# Shaping a nanobody against a DUF4440 domain protein

The target is a DUF4440 domain-containing protein from Parapedobacter pyrenivorans.

Target sequence: MIVLTVVTMAMGCNTPNKAVVSEADVTAAVESFREVMLNPDQSAFEALFHEALTYGHSNGLVESQETCIASMVSGKFKFTGLTFSQQTIDIVGNTAIVRHELVGQTHDADKEPGEVHLKVMMVWVQDSGKLRLVARQAVKINS

Starting nanobody, numbered sequentially rather than by an antibody scheme: DVQLQASGGGSVQAGGSLRLSCVASQNIDSFFSMGWYRQVPGSQRERVALIIDDGILYAGSVEGRFTISRDNAKNSIYLQMNNLKPEDSAVYYCRAFGSGDYWGQGTQVTVSS

Predicted complex (target, then binder):
């Protein structure tokens, strides 16, 4: 009589340090977003954006992840300068809510150079060990 | 505290190549992004290349000529610089950003015409 007992233990190795959302990681993600917005790139945006992203522009347009990347990479929406200020980060579980004021120099395709001053809300989520933007909305600040 | 040690700078003729290395004092898996920046005297630091998870971003002036890479086993990132031009002359800094914001001490690259 042979009794073979197979005990399978679901013991992982050390989990990545990104299992917990931290303010430092969110700060890094927001800075990386600022840098990619200034020099748009398909693969860099795909690393930052959740596939379920909804991206709200200050004029009320809402784009999906794919459409937003295409708009930025084509230069339909183009920033030539970006400054974030008054930034706050609130972490709720695996989610970070970021708010800041944005001053941007713009040169959208077929438009004159301009400047915008916006209040922005962003939602970042830790999904599968990666921190990604899942929602963004901007509104204009009237002078 | 994380220390970043940059090396591999030097002097080359235009058209030449250099490879920069940056070794971190701890595991680089924990950083959200890592990259290379450069600065000429009197100017602001400019981004040259950035790794964000699996995404890579290059400055337009270096795309096609420079290649950033990482080796997690060696806690290192590299910048392979080919077809160097005099305007690439600068101090090159590596950066790691995530659980803190850390900069290397810089390595000088000088490209003569």
């Amino acid at each position: 009589m042979i009794v073979l007992t197979v005990v399978t233990m679901a013991m992982g190795c050390n989990t990545p340090n990104k299992a917990v959302v931290s303010e430092a990681d969110v700060t890094a993600a927001v800075e990386s977003f600022r840098e990619v917005m200034l020099n748009p790139d398909q693969s860099a945006f795909e690393a930052l954006f959740h596939e379920a992203l909804t991206y709200g522009h200050s004029n009320g347009l809402v784009e999906s992840q794919e459409t937003c990347i295409a708009s930025m990479v084509s230069g339909k929406f183009k920033f030539t300068g970006l400054t974030f200020s008054q930034q706050t980060i609130d972490i709720v579980g695996n989610t970070a809510i970021v708010r800041h004021e944005l001053v941007g120099q713009t040169h959208d395709a077929d438009k004159e150079p301009g400047e915008v001053h916006l209040k922005v809300m962003m939602v970042w989520v830790q999904d599968s060990g990666k921190l990604r933007l899942v929602a963004r909305q901007a509104v204009k600040i009237n002078s | 505290d994380v220390q970043l040690q940059a090396s591999g700078g030097g002097s080359v003729q235009a058209g030449g190549s250099l490879r920069l290395s940056c070794v971190a004092s701890q595991n680089i898996d924990s950083f959200f992004s890592m990259g290379w920046y450069r600065q000429v005297p009197g100017s602001q630091r400019e981004r040259v290349a950035l790794i964000i998870d699996d995404g890579i971003l290059y400055a337009g002036s270096v795309e096609g000529r420079f290649t950033i890479s990482r080796d997690n086993a060696k806690n290192s990132i590299y910048l392979q610089m080919n077809n160097l031009k005099p305007e690439d002359s600068a101090v090159y800094y590596c950066r790691a950003f995530g659980s803190g914001d850390y900069w290397g001490q810089g390595t000088q690259v000088t490209v003569s015409s």

All structures and binding effects here are computed predictions that only experiments could confirm.

## The CDR loops and their target partners

The first mutant carries D53Q in CDR2, where binder Asp53 lies against target Lys130 and forms a salt bridge with it. The result is a large predicted gain, and this mutant becomes the working design. Gln53 rests against target Lys130 and Leu131 and hydrogen-bonds to the backbone of Ala47 and Leu131, while binder Asp54 gains a salt bridge to target Arg132. The longer amide can donate hydrogen bonds as aspartate cannot, which probably outweighs both the lost charge pair and a new approach of binder Glu63 to the like-charged target Asp41.

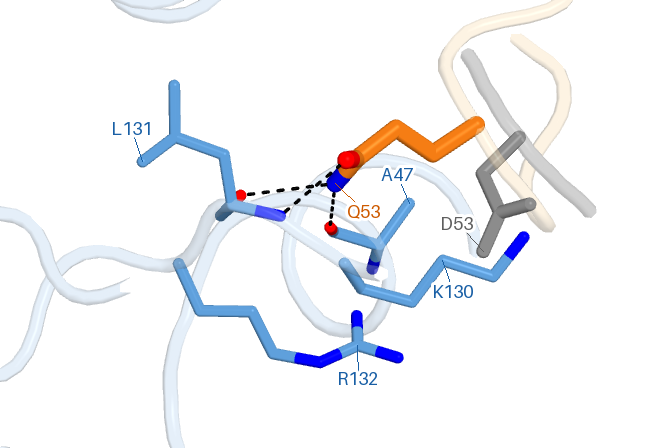
D53Q, with the old side chain in gray, the new one in orange, and target Ala47, Lys130, Leu131 and Arg132 in blue. Only one of the repeated predictions is pictured each time, with dashes for its possible hydrogen bonds; a bond that most other predictions lack is treated as absent in the text.

Next come F32T and G98R. Binder Phe32 in CDR1 covers target Ala28, Ala29, Leu48 and Leu131, whereas Gly98 in CDR3 only grazes target Ala24, Asp25 and Ala28. The modelled interface deteriorates sharply, and the nanobody can no longer be placed reliably. Taking a ring off a nonpolar patch is a plausible cause, though the bulky arginine may also contribute.

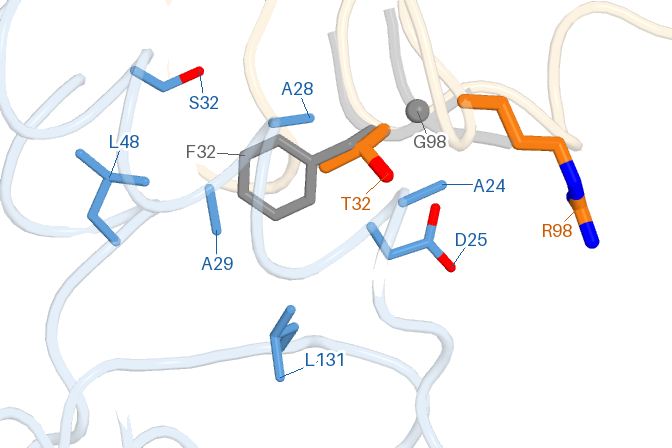
F32T and G98R, superimposed on the working design's pose, near target Ala24, Asp25, Ala28, Ala29, Leu48 and Leu131.

G55R adds a long, charged side chain where binder Gly55 makes only faint contact with target Ser43 and Ala47. The replacement is predicted to be damaging. Arg55 does lie against target Glu46 and Ala47, forming a salt bridge with Glu46, but other contacts shift. Target Glu35 trades binder Arg47 for Arg95, binder Phe32 leaves target Leu131, and binder Ile52 exchanges target Ser32 for Ala47. This rearrangement may cost more than the new charge pair returns.

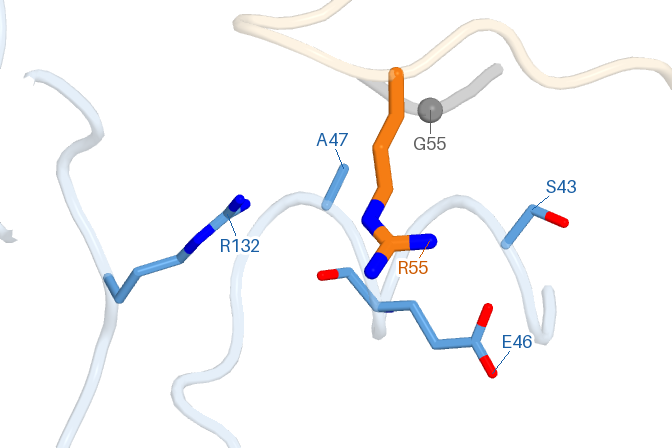
G55R beside target Ser43, Glu46, Ala47 and Arg132.

In CDR3, F97W and S99W replace binder Phe97, which leans on target Thr27, Ala28 and Glu31, and binder Ser99, whose backbone hydrogen-bonds to target Asp25. A large predicted loss follows. The backbone bond survives, but Trp97 lacks the contact with target Thr27, and binder Leu57 leaves target Glu35. The indole rings may be too bulky to lie well along this helix, although their effects cannot be separated.

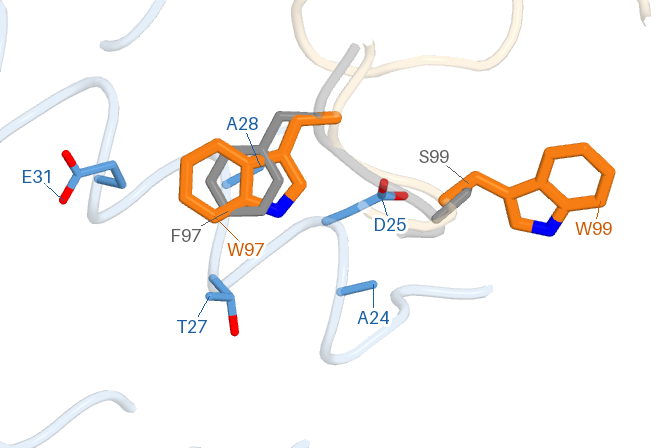
F97W and S99W beside target Ala24, Asp25, Thr27, Ala28 and Glu31.

Another mutant combines Q53S, I56R and S99L. Binder Gln53 bonds to the target backbone at Ala47 and Leu131, while binder Ile56 and Ser99 use their own backbones to bond to target Ser43 and Asp25, respectively. The combination is predicted to be severely damaging and yields no dependable binding geometry. Serine is probably too short to do the glutamine's job, but the other replacements could share the blame.

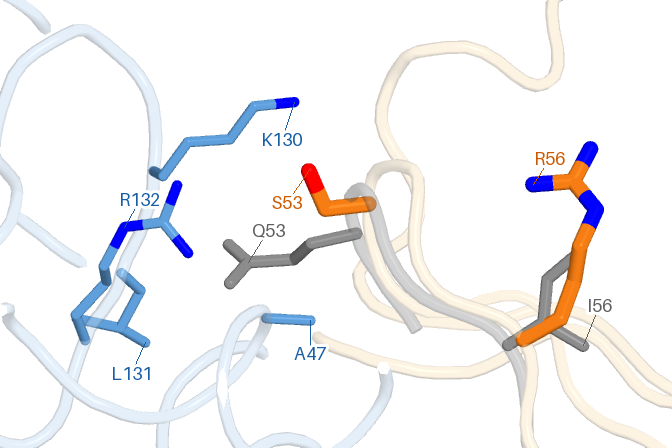
Q53S and I56R, overlaid on the working design's pose, with target Ala47, Lys130, Leu131 and Arg132.

S30G, I52L and F97Y alter all three loops. Binder Ser30 brushes target Asp25, Ile52 sits against target Ser32 and Leu48, and Phe97 meets target Thr27, Ala28 and Glu31. Here the modelled interface deteriorates greatly. Gly30 has no lasting contact, Leu52 keeps only target Leu48, and Tyr97 loses target Thr27; binder Leu57 also parts from target Glu35 and Val36. Chemically conservative replacements can apparently loosen the fit when combined.

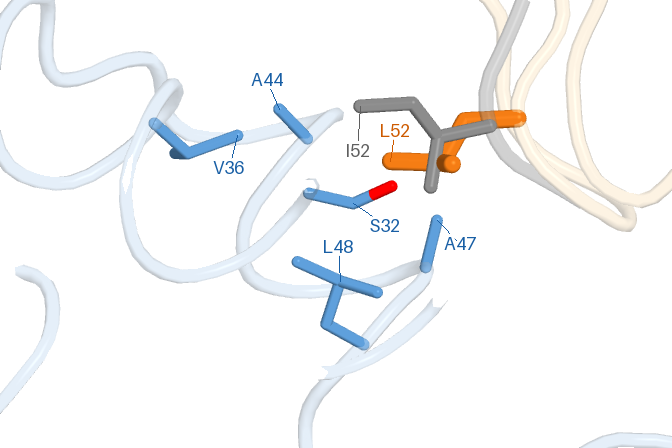
I52L among target Ser32, Val36, Ala44, Ala47 and Leu48.

## CDR2 and the target helix around Ala47

I56Y changes binder Ile56, which reaches target Ser43 through a backbone hydrogen bond. Tyrosine is predicted to be tolerated, with no clear benefit, so the working design keeps isoleucine. The bond persists, as expected of one made by the main chain. Losses elsewhere, including the salt bridge from binder Arg47 to target Glu35, have little apparent effect.

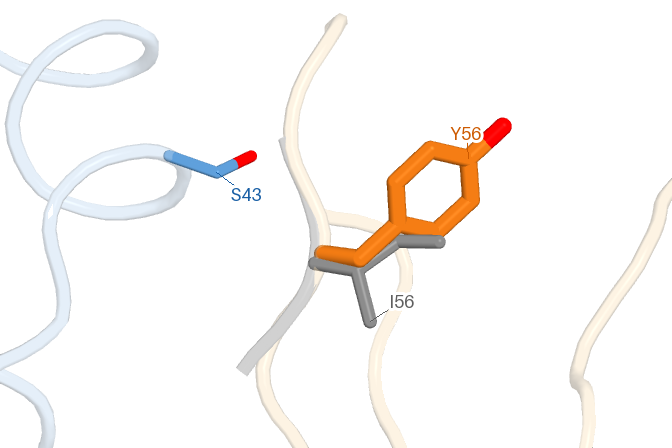
I56Y next to target Ser43.

With I52T, a smaller, polar side chain replaces the binder isoleucine that touches target Ser32 and Leu48. The predicted loss is large, and no trustworthy pose emerges. Threonine retains the branched shape, so this single replacement suggests that the site depends on nonpolar bulk.

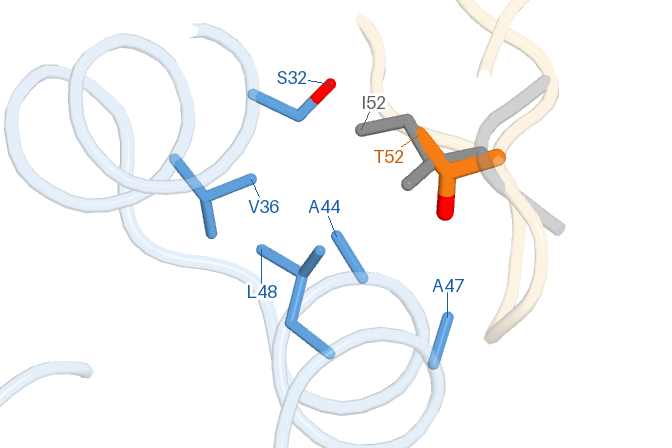
I52T, placed on the working design's pose, with target Ser32, Val36, Ala44, Ala47 and Leu48.

Q53D and G55A are then tested together. Binder Gln53 bonds to the backbone of target Ala47 and Leu131, and Gly55 skims target Ser43 and Ala47. The pair is predicted to be highly damaging, leaving the nanobody's placement uncertain. Returning to aspartate undoes the first replacement and could suffice to explain this; the alanine's share is unknown.

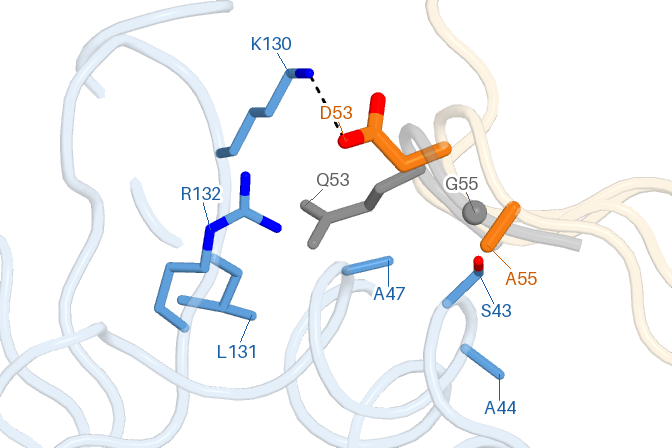
Q53D and G55A near target Ser43, Ala44, Ala47, Lys130, Leu131 and Arg132.

The next mutant joins G55R to L57V. Binder Gly55 lies at the fringe of target Ser43 and Ala47, while Leu57 contacts target Glu35, Val36, Asn39 and Ala44. The modelled interface improves, and both replacements join D53Q in the working design. Val57 sits on target Ser43 and Ala44, Arg55 pairs with target Glu46, and the surrounding contacts shift as they do with G55R alone. Since only L57V separates these two mutants, the shorter valine probably suits the arrangement that comes with Arg55. Its value without the arginine is untested.

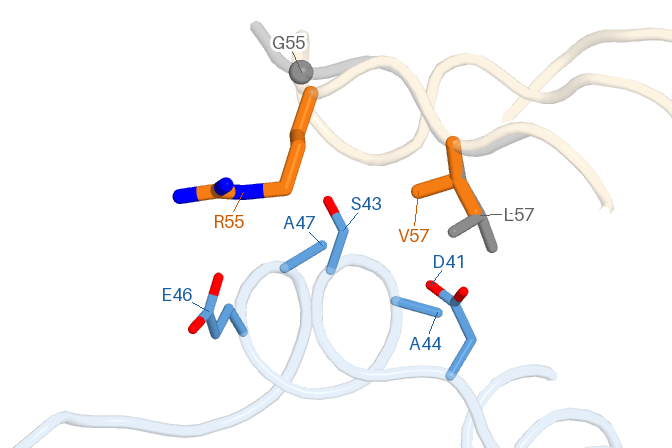
L57V and G55R, with the previous binder superimposed on the new pose, beside target Asp41, Ser43, Ala44, Glu46 and Ala47.

On this background, I56L alters binder Ile56, now only in glancing contact with target Ser43. Predicted binding is essentially unchanged, and the replacement is not kept. Leu56 is just as peripheral, which suggests that this side chain contributes little.

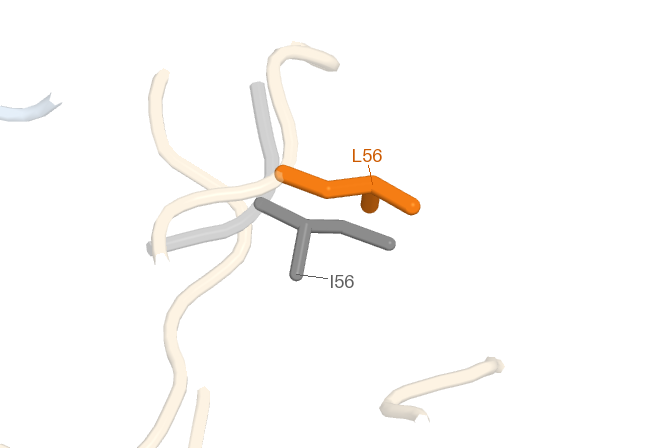
I56L, with no target residue near enough to be drawn.

## CDR1, CDR3 and the target helix around Ala28

F31E puts an acid in place of binder Phe31, which has no persistent target contact. This brings a large predicted loss. Glu31 touches target Ala24, and some contacts appear elsewhere, but neighbouring binder Phe32 comes away from target Ala28, Ala29 and Leu48. Phe31 may therefore act indirectly, holding CDR1 in a shape that presents Phe32.

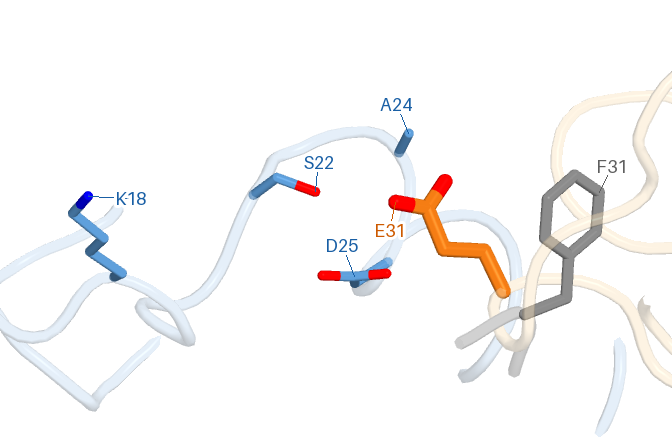
F31E with target Lys18, Ser22, Ala24 and Asp25.

F97L, G98S and D101S all fall in CDR3. Binder Phe97 now rests on target Ala28 and Glu31, Gly98 lightly meets target Ala24, Asp25 and Ala28, and Asp101 has no regular target partner. The set is predicted to be advantageous and enters the working design. Leu97 keeps the ring's contacts and adds target Ser32, which binder Phe32 now reaches too. Binder Ile52 gains target Ala44, and binder Asp54 gains target Lys130. Ser98 remains marginal and Ser101 unengaged, so a better fit of leucine is a reasonable explanation, though no mutant isolates it.

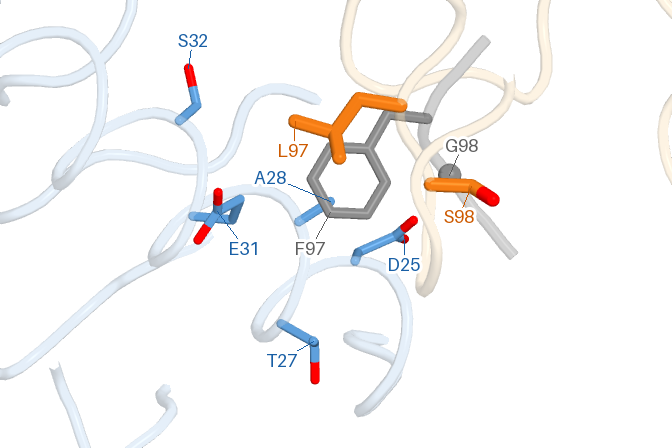
F97L and G98S along target Asp25, Thr27, Ala28, Glu31 and Ser32.

## Packing and charge across both helices

A further mutant carries I52L, R55P and R95K. Binder Ile52 lies on target Ala44 and Ala47, Arg55 touches target Ala47 and pairs with Glu46, and Arg95 pairs with target Glu35. The modelled interface deteriorates. Lys95 preserves its salt bridge and Leu52 adds target Leu48, but Pro55 retains only target Ala47, and binder Asp54 moves its salt bridge from target Arg132 to Lys130. Losing the Glu46 pairing, or constraining the loop with proline, may be responsible, although the other replacements are not ruled out.

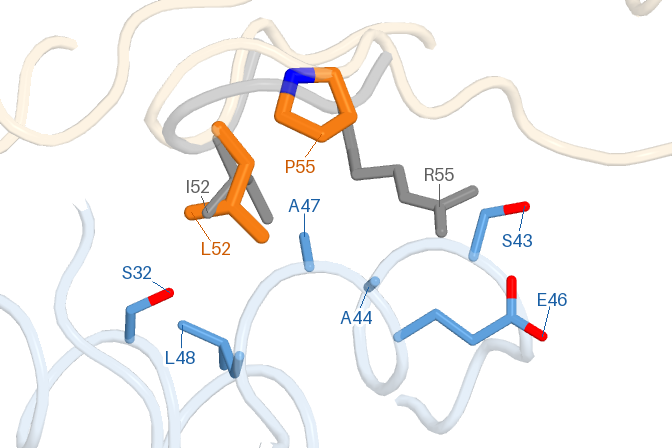
I52L and R55P with target Ser32, Ser43, Ala44, Glu46, Ala47 and Leu48.

M34V and I56L concern binder Met34, which makes no sustained contact, and Ile56, which scarcely reaches target Ser43. They are predicted to be neutral and are not carried forward. Neither new side chain engages the target further, though binder Arg55 gains target Ser43. Binder Asp54 again switches its salt bridge from target Arg132 to Lys130, suggesting that this exchange need not be costly.

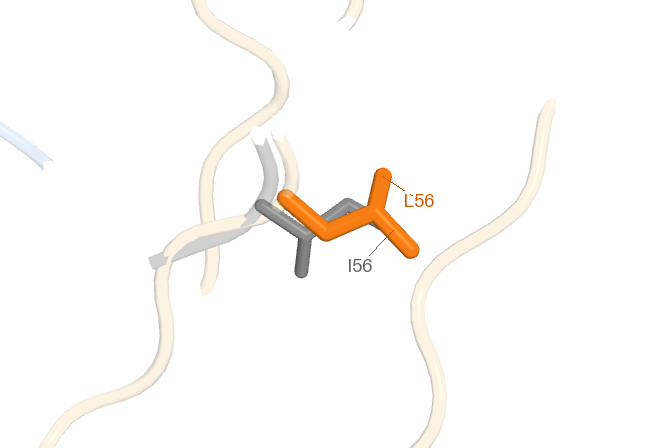
I56L in this mutant, where no target residue lies close enough to show.

F32L, R55S and V57W are introduced together. Binder Phe32 covers target Ala28, Ala29, Ser32 and Leu48; Arg55 engages target Glu46 and Ala47; and Val57 meets target Asp41, Ser43 and Ala44. The outcome is a large predicted loss. Leu32 reaches only target Ala28 and Ala29, and Ser55 gives up the salt bridge. Trp57 hydrogen-bonds to target Asp41 but leaves Ser43 and Ala44, and binder Asp54 loses target Arg132. The new bond presumably cannot offset such widespread loosening.

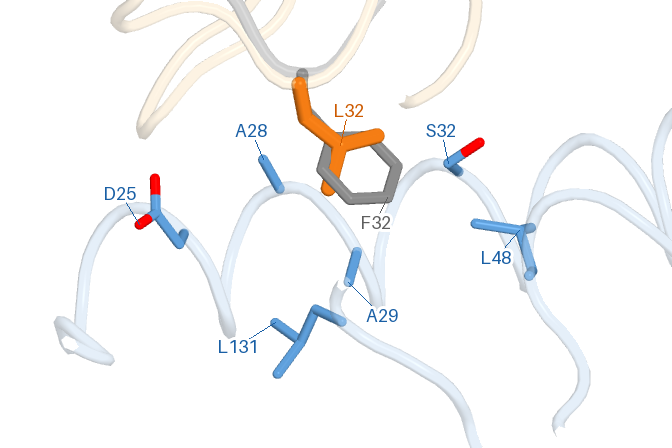
F32L beside target Asp25, Ala28, Ala29, Ser32, Leu48 and Leu131.

## The interface as a whole

The best design carries D53Q, G55R, L57V, F97L, G98S and D101S. It shows a large predicted gain over the starting nanobody, and its interface is modelled with confidence.

Final sequence: DVQLQASGGGSVQAGGSLRLSCVASQNIDSFFSMGWYRQVPGSQRERVALIIQDRIVYAGSVEGRFTISRDNAKNSIYLQMNNLKPEDSAVYYCRALSSGSYWGQGTQVTVSS

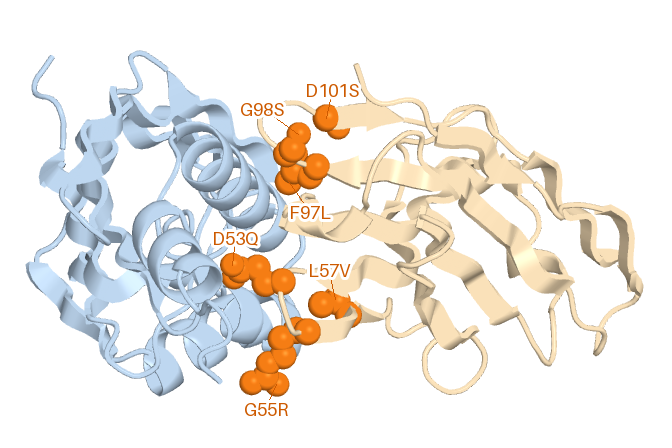
The final complex, with the target in pale blue, the binder in pale orange and the side chains that differ from the start as orange spheres.

The predictions favor a binder that lays well-fitted nonpolar side chains on the target's helices: aromatic Phe32 over target Ala28, Ala29, Ser32 and Leu48, and Ile52 against target Ala44 and Ala47. Moderate size appears to suit binder positions 57 and 97, where valine and leucine each belong to a favorable combination.

Around this core, the clearest preference is for the amide of binder Gln53, which reaches the target backbone at Ala47 and Leu131. Complementary charges complete the modelled site: binder Asp54 with target Arg132, binder Arg95 with target Glu35, and binder Arg55 with target Glu46, this last favored only alongside Val57. Binder position 56 accepts leucine or tyrosine without benefit.

The predictions argue against a small polar residue at binder position 52 and an acid at 31 or 53. Less certainly, because the evidence comes from combined replacements, they also disfavor shrinking Phe32, removing Arg55 once Val57 is present, and placing larger aromatic rings at 57, 97 or 99.